# Side-chain changes in a minibinder against a GYD domain-containing protein

The target was a GYD domain-containing protein from Amycolatopsis.

Target sequence: MAMRLQLVAGVEVLEEWADSATQAERNVLYEALFAIGDGSVFLIYDVFGDPEDISNFIILVKADLMVKIRVQRAESAFEILYVGTLDDDASAAIPEIAAEVEVDIDEA

Starting binder sequence: NLPPPTEEEKEEYFQIGLKMLREIAAENGVDPSPEEIKDAMDPVRELIDRVNVSRPHMIMKIYNLVRFNVALMLP

Structure prediction before any mutation:
Amino acid sequence: MAMRLQLVAGVEVLEEWADSATQAERNVLYEALFAIGDGSVFLIYDVFGDPEDISNFIILVKADLMVKIRVQRAESAFEILYVGTLDDDASAAIPEIAAEVEVDIDEA
Amino acid sequence: NLPPPTEEEKEEYFQIGLKMLREIAAENGVDPSPEEIKDAMDPVRELIDRVNVSRPHMIMKIYNLVRFNVALMLP
Repeated sequence: MAMRLQLVAGVEVLEEWADSATQAERNVLYEALFAIGDGSVFLIYDVFGDPEDISNFIILVKADLMVKIRVQRAESAFEILYVGTLDDDASAAIPEIAAEVEVDIDEA
Repeated sequence: NLPPPTEEEKEEYFQIGLKMLREIAAENGVDPSPEEIKDAMDPVRELIDRVNVSRPHMIMKIYNLVRFNVALMLP
């Protein structure tokens, strides 16, 4: 099944970020949002689940640009929670998520 | 520059993903039907077939994709 998701909330978060973004940054971010919508996001980008909330995901669009989303249960939809650079908390969380997966790999 | 995975390695990845799906679904109170399992695992197969990365990186991608698919099953 294609993982097609509709954007249903958080456009204002995107617009606030876009006001100060370059055109190149906007284009790259919009391509990532399209990939979420058409189901190709996992093929193109690294996506990381939030260990504290199963519905929240971080898409690493490029080295210093991320999108955080919440998926809407059973409605095939998503909400934008954050767009911007990796901050100190986000940068620390990604390695912690990767380490947790590595423990699961060793047990398998 | 990595050699592509063999068909045996791809099947191993698929079975790792299927195990993850069952475990993560159970942890979240989800009992997926056979059709829901197929729907969740079809994108995993596509990922395995189309993406060529190291074994740890592929397992990380599979984990996060399976987790995403379980999130879409929640009531």

All structures and binding outcomes here were predicted rather than measured, so experiments might tell a different story.

## Pro43 to Ile

The first mutant, Pro43 to Ile in the binder's second helix, was flagged as probably indistinguishable from the starting design in predicted binding. Proline had rested against the target's Met3, and isoleucine did the same, one nonpolar side chain standing in for another. The binder's Arg50 also picked up the target's Leu43, but the starting design remained the running best.

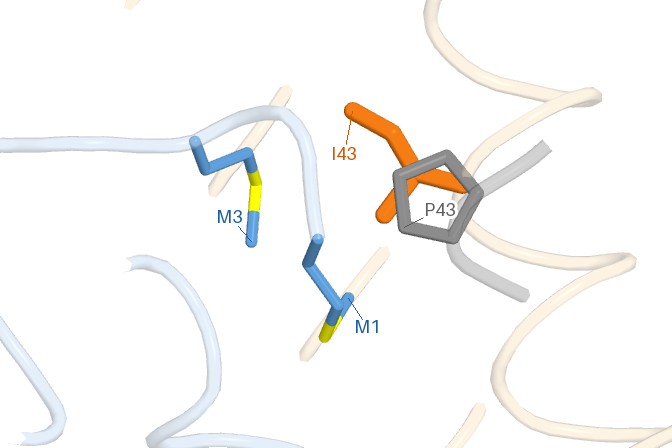
Pro43 to Ile, with the old side chain in gray, the new one in orange, and the target's Met1 and Met3 in blue. Throughout, dashed lines are the polar contacts of just the one model drawn; only those that persist from model to model count as bonds in the text.

## Tyr63 to Leu and Arg67 to Met

Of the running best and a mutant with Tyr63 to Leu and Arg67 to Met, both in the third helix, neither was predicted to bind better. Leucine only grazed the target's Val101, where tyrosine had packed. Methionine still lay against the target's Gly49, Asp50 and Ile54, but lacked arginine's hydrogen bonds to the backbone of Asp50 and Asp53. Those bonds looked dispensable, at least in this pairing.

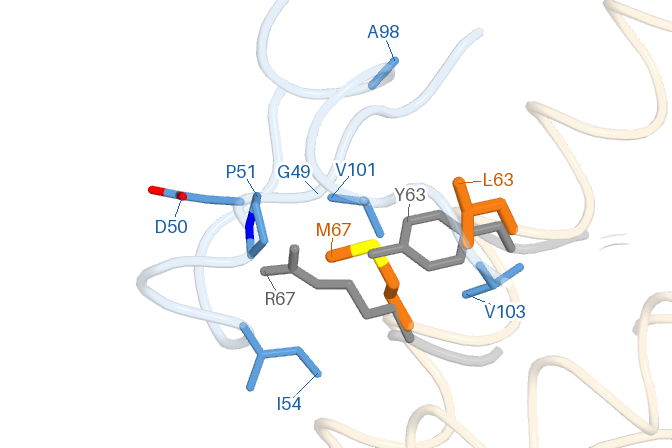
Tyr63 to Leu and Arg67 to Met, with target residues including Gly49, Asp50, Ile54 and Val101.

## Glu46 to Gln and Val70 to Ala

As a variant of the running best, Glu46 to Gln with Val70 to Ala was a weaker predicted binder. In the second helix, glutamate had leaned on the target's Leu43, whereas glutamine only brushed it and Met1. In the third, alanine gave up valine's faint touch on the target's Ile54, and the binder's Asn28 lost Ile54 too. Either change could have been responsible.

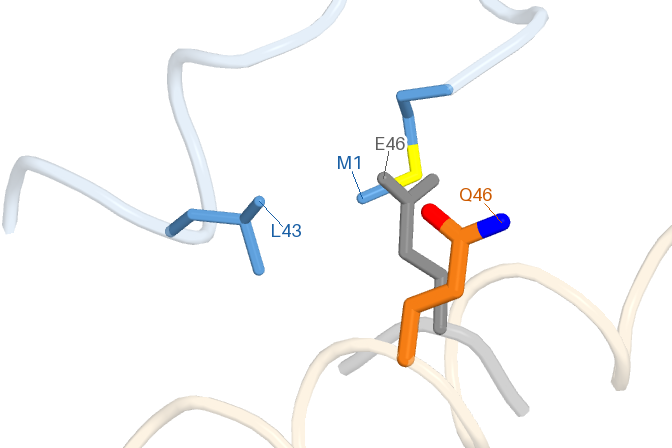
Glu46 to Gln, beside the target's Met1 and Leu43.

## Pro43 to Asp and Tyr63 to Glu

The prediction flagged Pro43 to Asp with Tyr63 to Glu as probably tighter than the running best. Where proline had touched the target's Met3, aspartate lay against Met1 and hydrogen-bonded to its backbone, something proline's side chain could not do. Glu63 let go of the target's Val101 and found no lasting partner. Meanwhile, the binder's Arg50 gained the target's Leu43, and the binder's Arg67 came away from the target's Gly49 and Asp50.

An acidic side chain may have suited the target's amino terminus, but the changes came together, so neither could claim the credit. Both were carried forward.

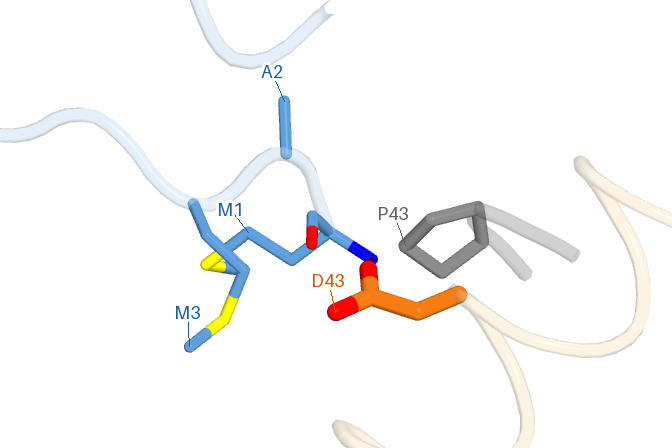
Pro43 to Asp, beside the target's Met1, Ala2 and Met3.

## Arg67 to Met

Between the new running best and its Arg67 to Met mutant, the prediction favored neither. Arginine by now rested on the target's Phe57. Methionine kept that contact and spread across Gly49, Asp50, Pro51 and Ile54 of the target, while the binder's Asp43 stopped packing against the target's Met1. A broader footprint here brought no evident benefit, and arginine stayed.

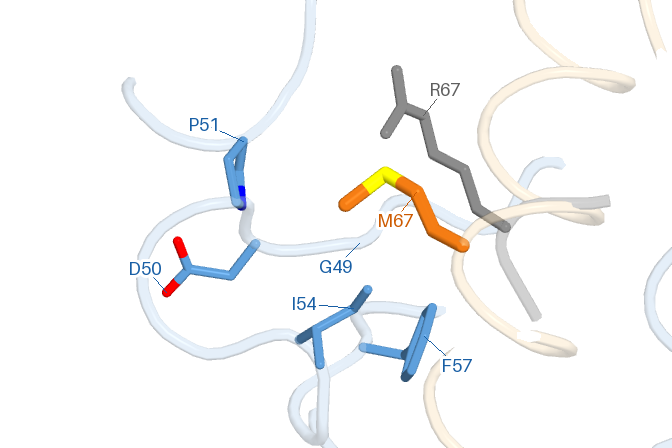
Arg67 to Met, with the target's Gly49, Asp50, Pro51, Ile54 and Phe57.

## Arg50 to Met and Asn64 to Trp

The mutant combining Arg50 to Met and Asn64 to Trp was modelled as a weaker binder than the running best. In the second helix, methionine kept little of arginine's contact with the target's Leu43. In the third, Asn64 had sat against the target's strand at Val47 and Phe48 and hydrogen-bonded to the backbone of Gly49. Tryptophan kept the packing but lost the bond. That loss was a plausible cause, though the change at 50 could have contributed.

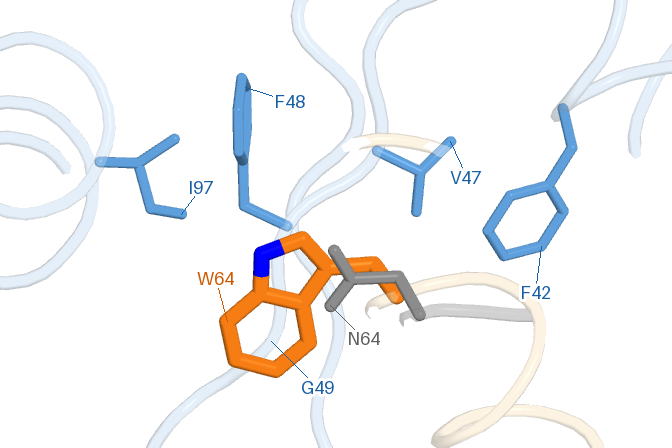
Asn64 to Trp, with target residues including Val47, Phe48 and Gly49.

## Val51 to Trp

Val51 to Trp, in a binder loop, was flagged as probably far looser than the running best in predicted binding. Valine had simply nestled against the target's Leu43. Tryptophan touched both Leu43 and neighboring Ile44, and even hydrogen-bonded to the Leu43 backbone, so the contacts did not explain the large drop. Perhaps the loop accommodated so bulky a ring poorly.

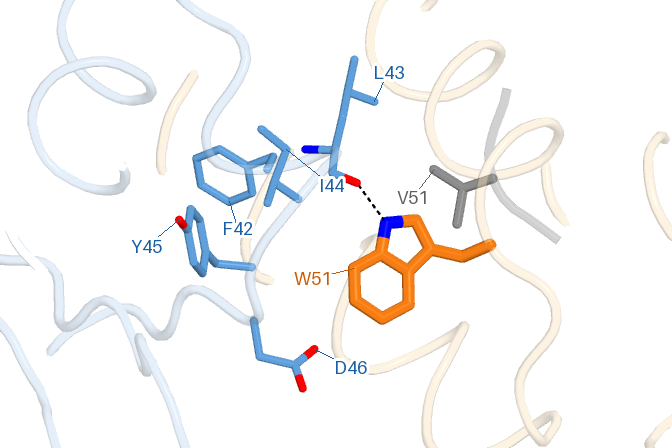
Val51 to Trp, with the target's stretch from Phe42 to Asp46.

## Asn64 to Tyr and Ala71 to Glu

Of the running best and the mutant with Asn64 to Tyr and Ala71 to Glu, the better predicted binder was the running best. Tyrosine covered the target's Val47, Phe48 and Gly49 and reached Pro95, but, like tryptophan, it lost the bond to Gly49. Farther along the third helix, glutamate kept the target's Ile54 but traded alanine's contact with Phe57 for a hydrogen bond to Ser55. The binder's Asn28 also slipped off the target's Ile54. The missing backbone bond, a charge beside a nonpolar patch, or both may have been costly.

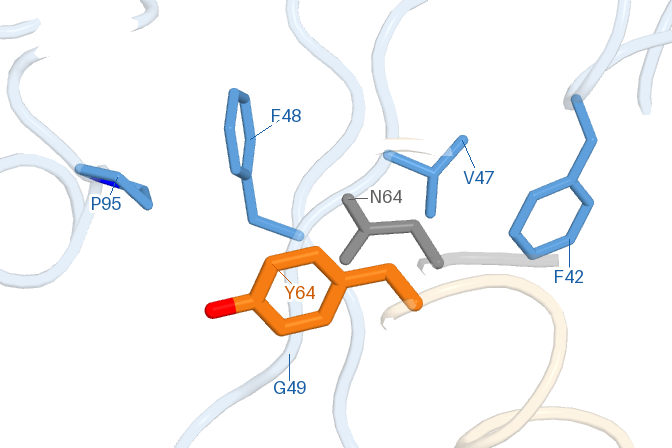
Asn64 to Tyr, with target residues including Val47, Phe48, Gly49 and Pro95.

## His57 to Val

As a variant of the running best, His57 to Val was predicted to be about equally effective. This third-helix histidine had hydrogen-bonded to the target's Asp46, and valine touched the target's Glu102 instead. The binder's Lys61 lost its bonds to the target backbone at Phe42 and Tyr45. New contacts, including a salt bridge from the binder's Glu36 to the target's Arg73, may have compensated. Histidine was retained.

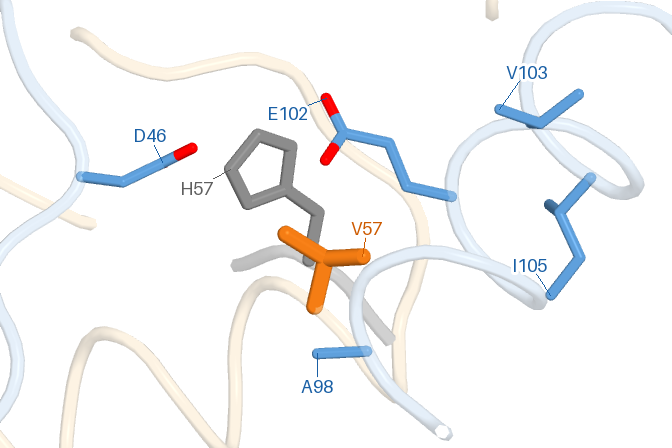
His57 to Val, with target residues including Asp46 and Glu102.

## Asp39 to Pro and Asp43 to Val

The prediction flagged Asp39 to Pro with Asp43 to Val, both in the second helix, as probably indistinguishable from the running best. Position 39 had no stable partner on the target before or after. Valine at 43 gave up the backbone hydrogen bond but lay against the target's Met1 and Met3, suggesting that nonpolar packing could substitute for it. Neither change was kept.

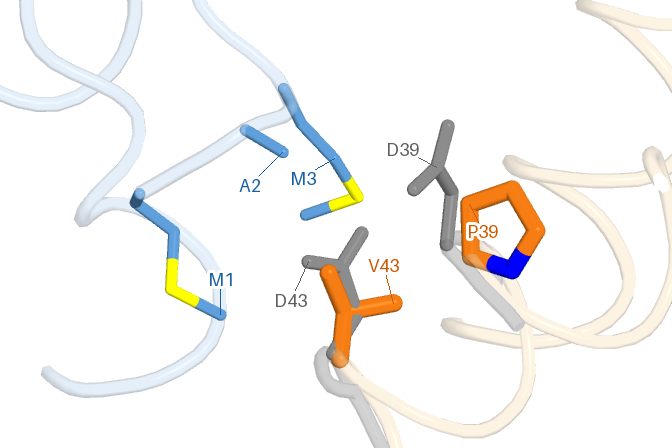
Asp39 to Pro and Asp43 to Val, with the target's Met1, Ala2 and Met3.

## Leu65 to Trp

Between the running best and the Leu65 to Trp mutant, the running best was the better modelled binder. This third-helix leucine had packed against the target's Phe42. Tryptophan kept Phe42 and added Met1, so no lost contact accounted for the result. The larger, stiffer side chain may have fitted less comfortably.

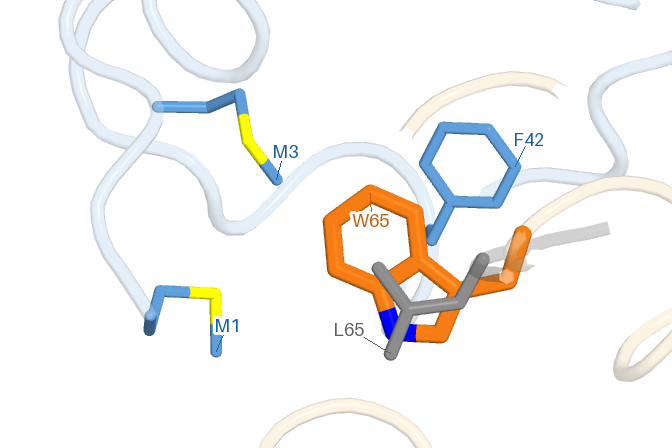
Leu65 to Trp, beside the target's Met1, Met3 and Phe42.

## Pro75 to Glu

Pro75 to Glu, at the binder's very tip, was expected to bind about as well as the running best. You might have imagined a salt bridge with the target's nearby Arg73, but glutamate merely skimmed it, just as proline had. Proline stayed.

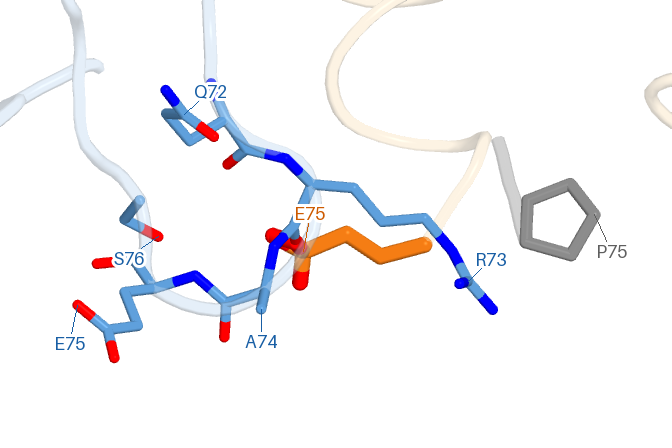
Pro75 to Glu, with the old binder laid onto the new pose beside the target's Gln72 to Ser76.

## His57 to Phe

His57 to Phe was flagged as probably level with the running best in computed binding. Phenylalanine left the target's Asp46 for its nonpolar Ile97 and Ala98, and the binder's Lys61 again lost its bonds to the target backbone. As with valine, new packing may have offset lost polar contacts, and the change was not carried forward.

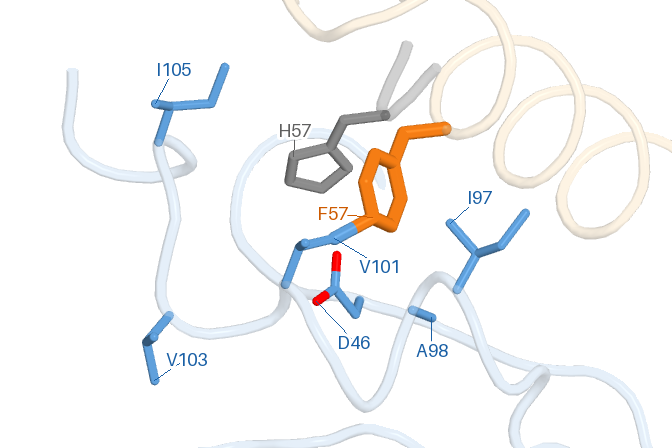
His57 to Phe, with target residues including Asp46, Ile97 and Ala98.

## Leu65 to Ala

Of the running best and the Leu65 to Ala mutant, the prediction favored the running best. Alanine still reached the target's Phe42, but a methyl group presumably buried less of that ring. The binder's Asp43 also lost its packing against the target's Met1. With both a larger and a smaller residue faring worse, leucine seemed well sized for this spot.

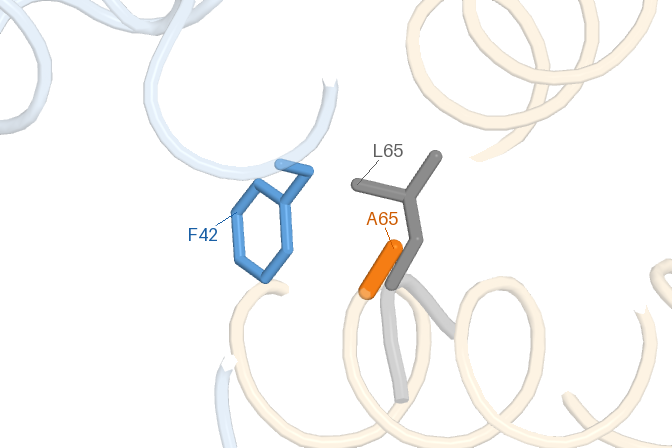
Leu65 to Ala, beside the target's Phe42.

## Arg67 to Lys

As a variant of the running best, Arg67 to Lys was a stronger predicted binder, and it was carried forward. Both side chains were positively charged and both rested on the target's Phe57, so the contacts offered no explanation. Since methionine had brought no gain, lysine's combination of a slim chain and a charge may have mattered.

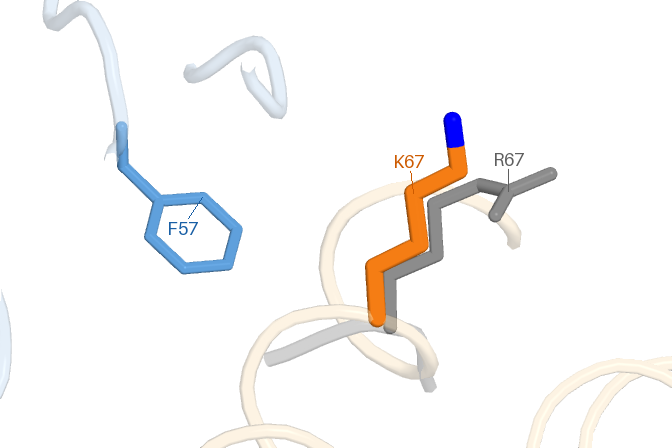
Arg67 to Lys, beside the target's Phe57.

## Phe68 to Met

The prediction flagged Phe68 to Met as probably tighter than the running best, and the change was kept. From the third helix, phenylalanine had sat in a hydrophobic patch formed by the target's Met3, Leu5, Phe42, Phe57 and Val71. Methionine held all but Leu5. The binder's Asn64 gained a hydrogen bond to the target's Val47 backbone, while the binder's Leu72 exchanged a backbone hydrogen bond with the target's Arg73 for contact with Gln72. A flexible side chain may have let the helix settle more snugly.

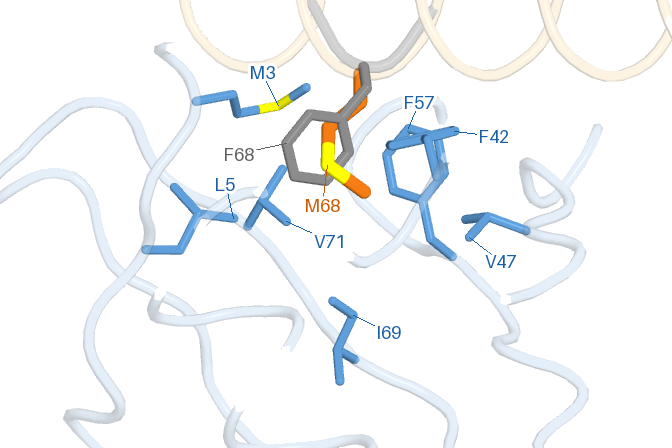
Phe68 to Met, among target residues including Met3, Leu5, Phe42, Phe57 and Val71.

## What this target wanted from a binder

The best design overall carried Pro43 to Asp, Tyr63 to Glu, Arg67 to Lys and Phe68 to Met. It was predicted to bind far better than the starting design, through a confidently modelled interface.

Final binder sequence: NLPPPTEEEKEEYFQIGLKMLREIAAENGVDPSPEEIKDAMDDVRELIDRVNVSRPHMIMKIENLVKMNVALMLP

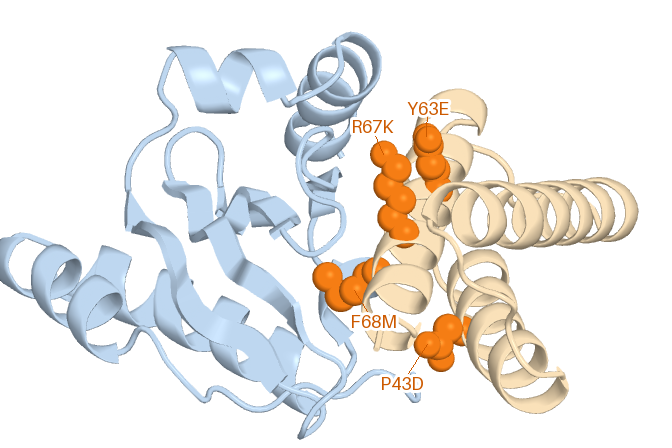
The whole final complex, with the target in pale blue, the binder in pale orange, and the side chains that differ from the start as orange spheres.

The binder's third helix carried most of the interface. Against the target's hydrophobic patch, the predictions favored flexible methionine at 68, medium-sized leucine at 65 and lysine at 67, with the binder's Ala71 and Leu72 packing alongside. Polar side chains held the neighboring surface: the binder's Asn64 bonded to the target backbone at Val47 and Gly49, and the binder's Lys61 and His57 engaged the target's Asp46, although the histidine was replaceable.

Beyond that helix, the binder's acidic Asp43 and Glu46 met the target's amino terminus, while its Arg50 and compact Val51 covered the target's Leu43. Positions 63 and 75 appeared to need no firm contact.

The predictions disfavored tryptophan at 51 most strongly, and also a much larger or smaller residue at 65. Aromatic rings at 64 looked unwelcome too, though they were seen only in paired changes, as were Gln46, Met50, Ala70 and Glu71 in the binder. On the whole, the predictions seemed to favor well-fitted side chains over those that simply touched more of the target.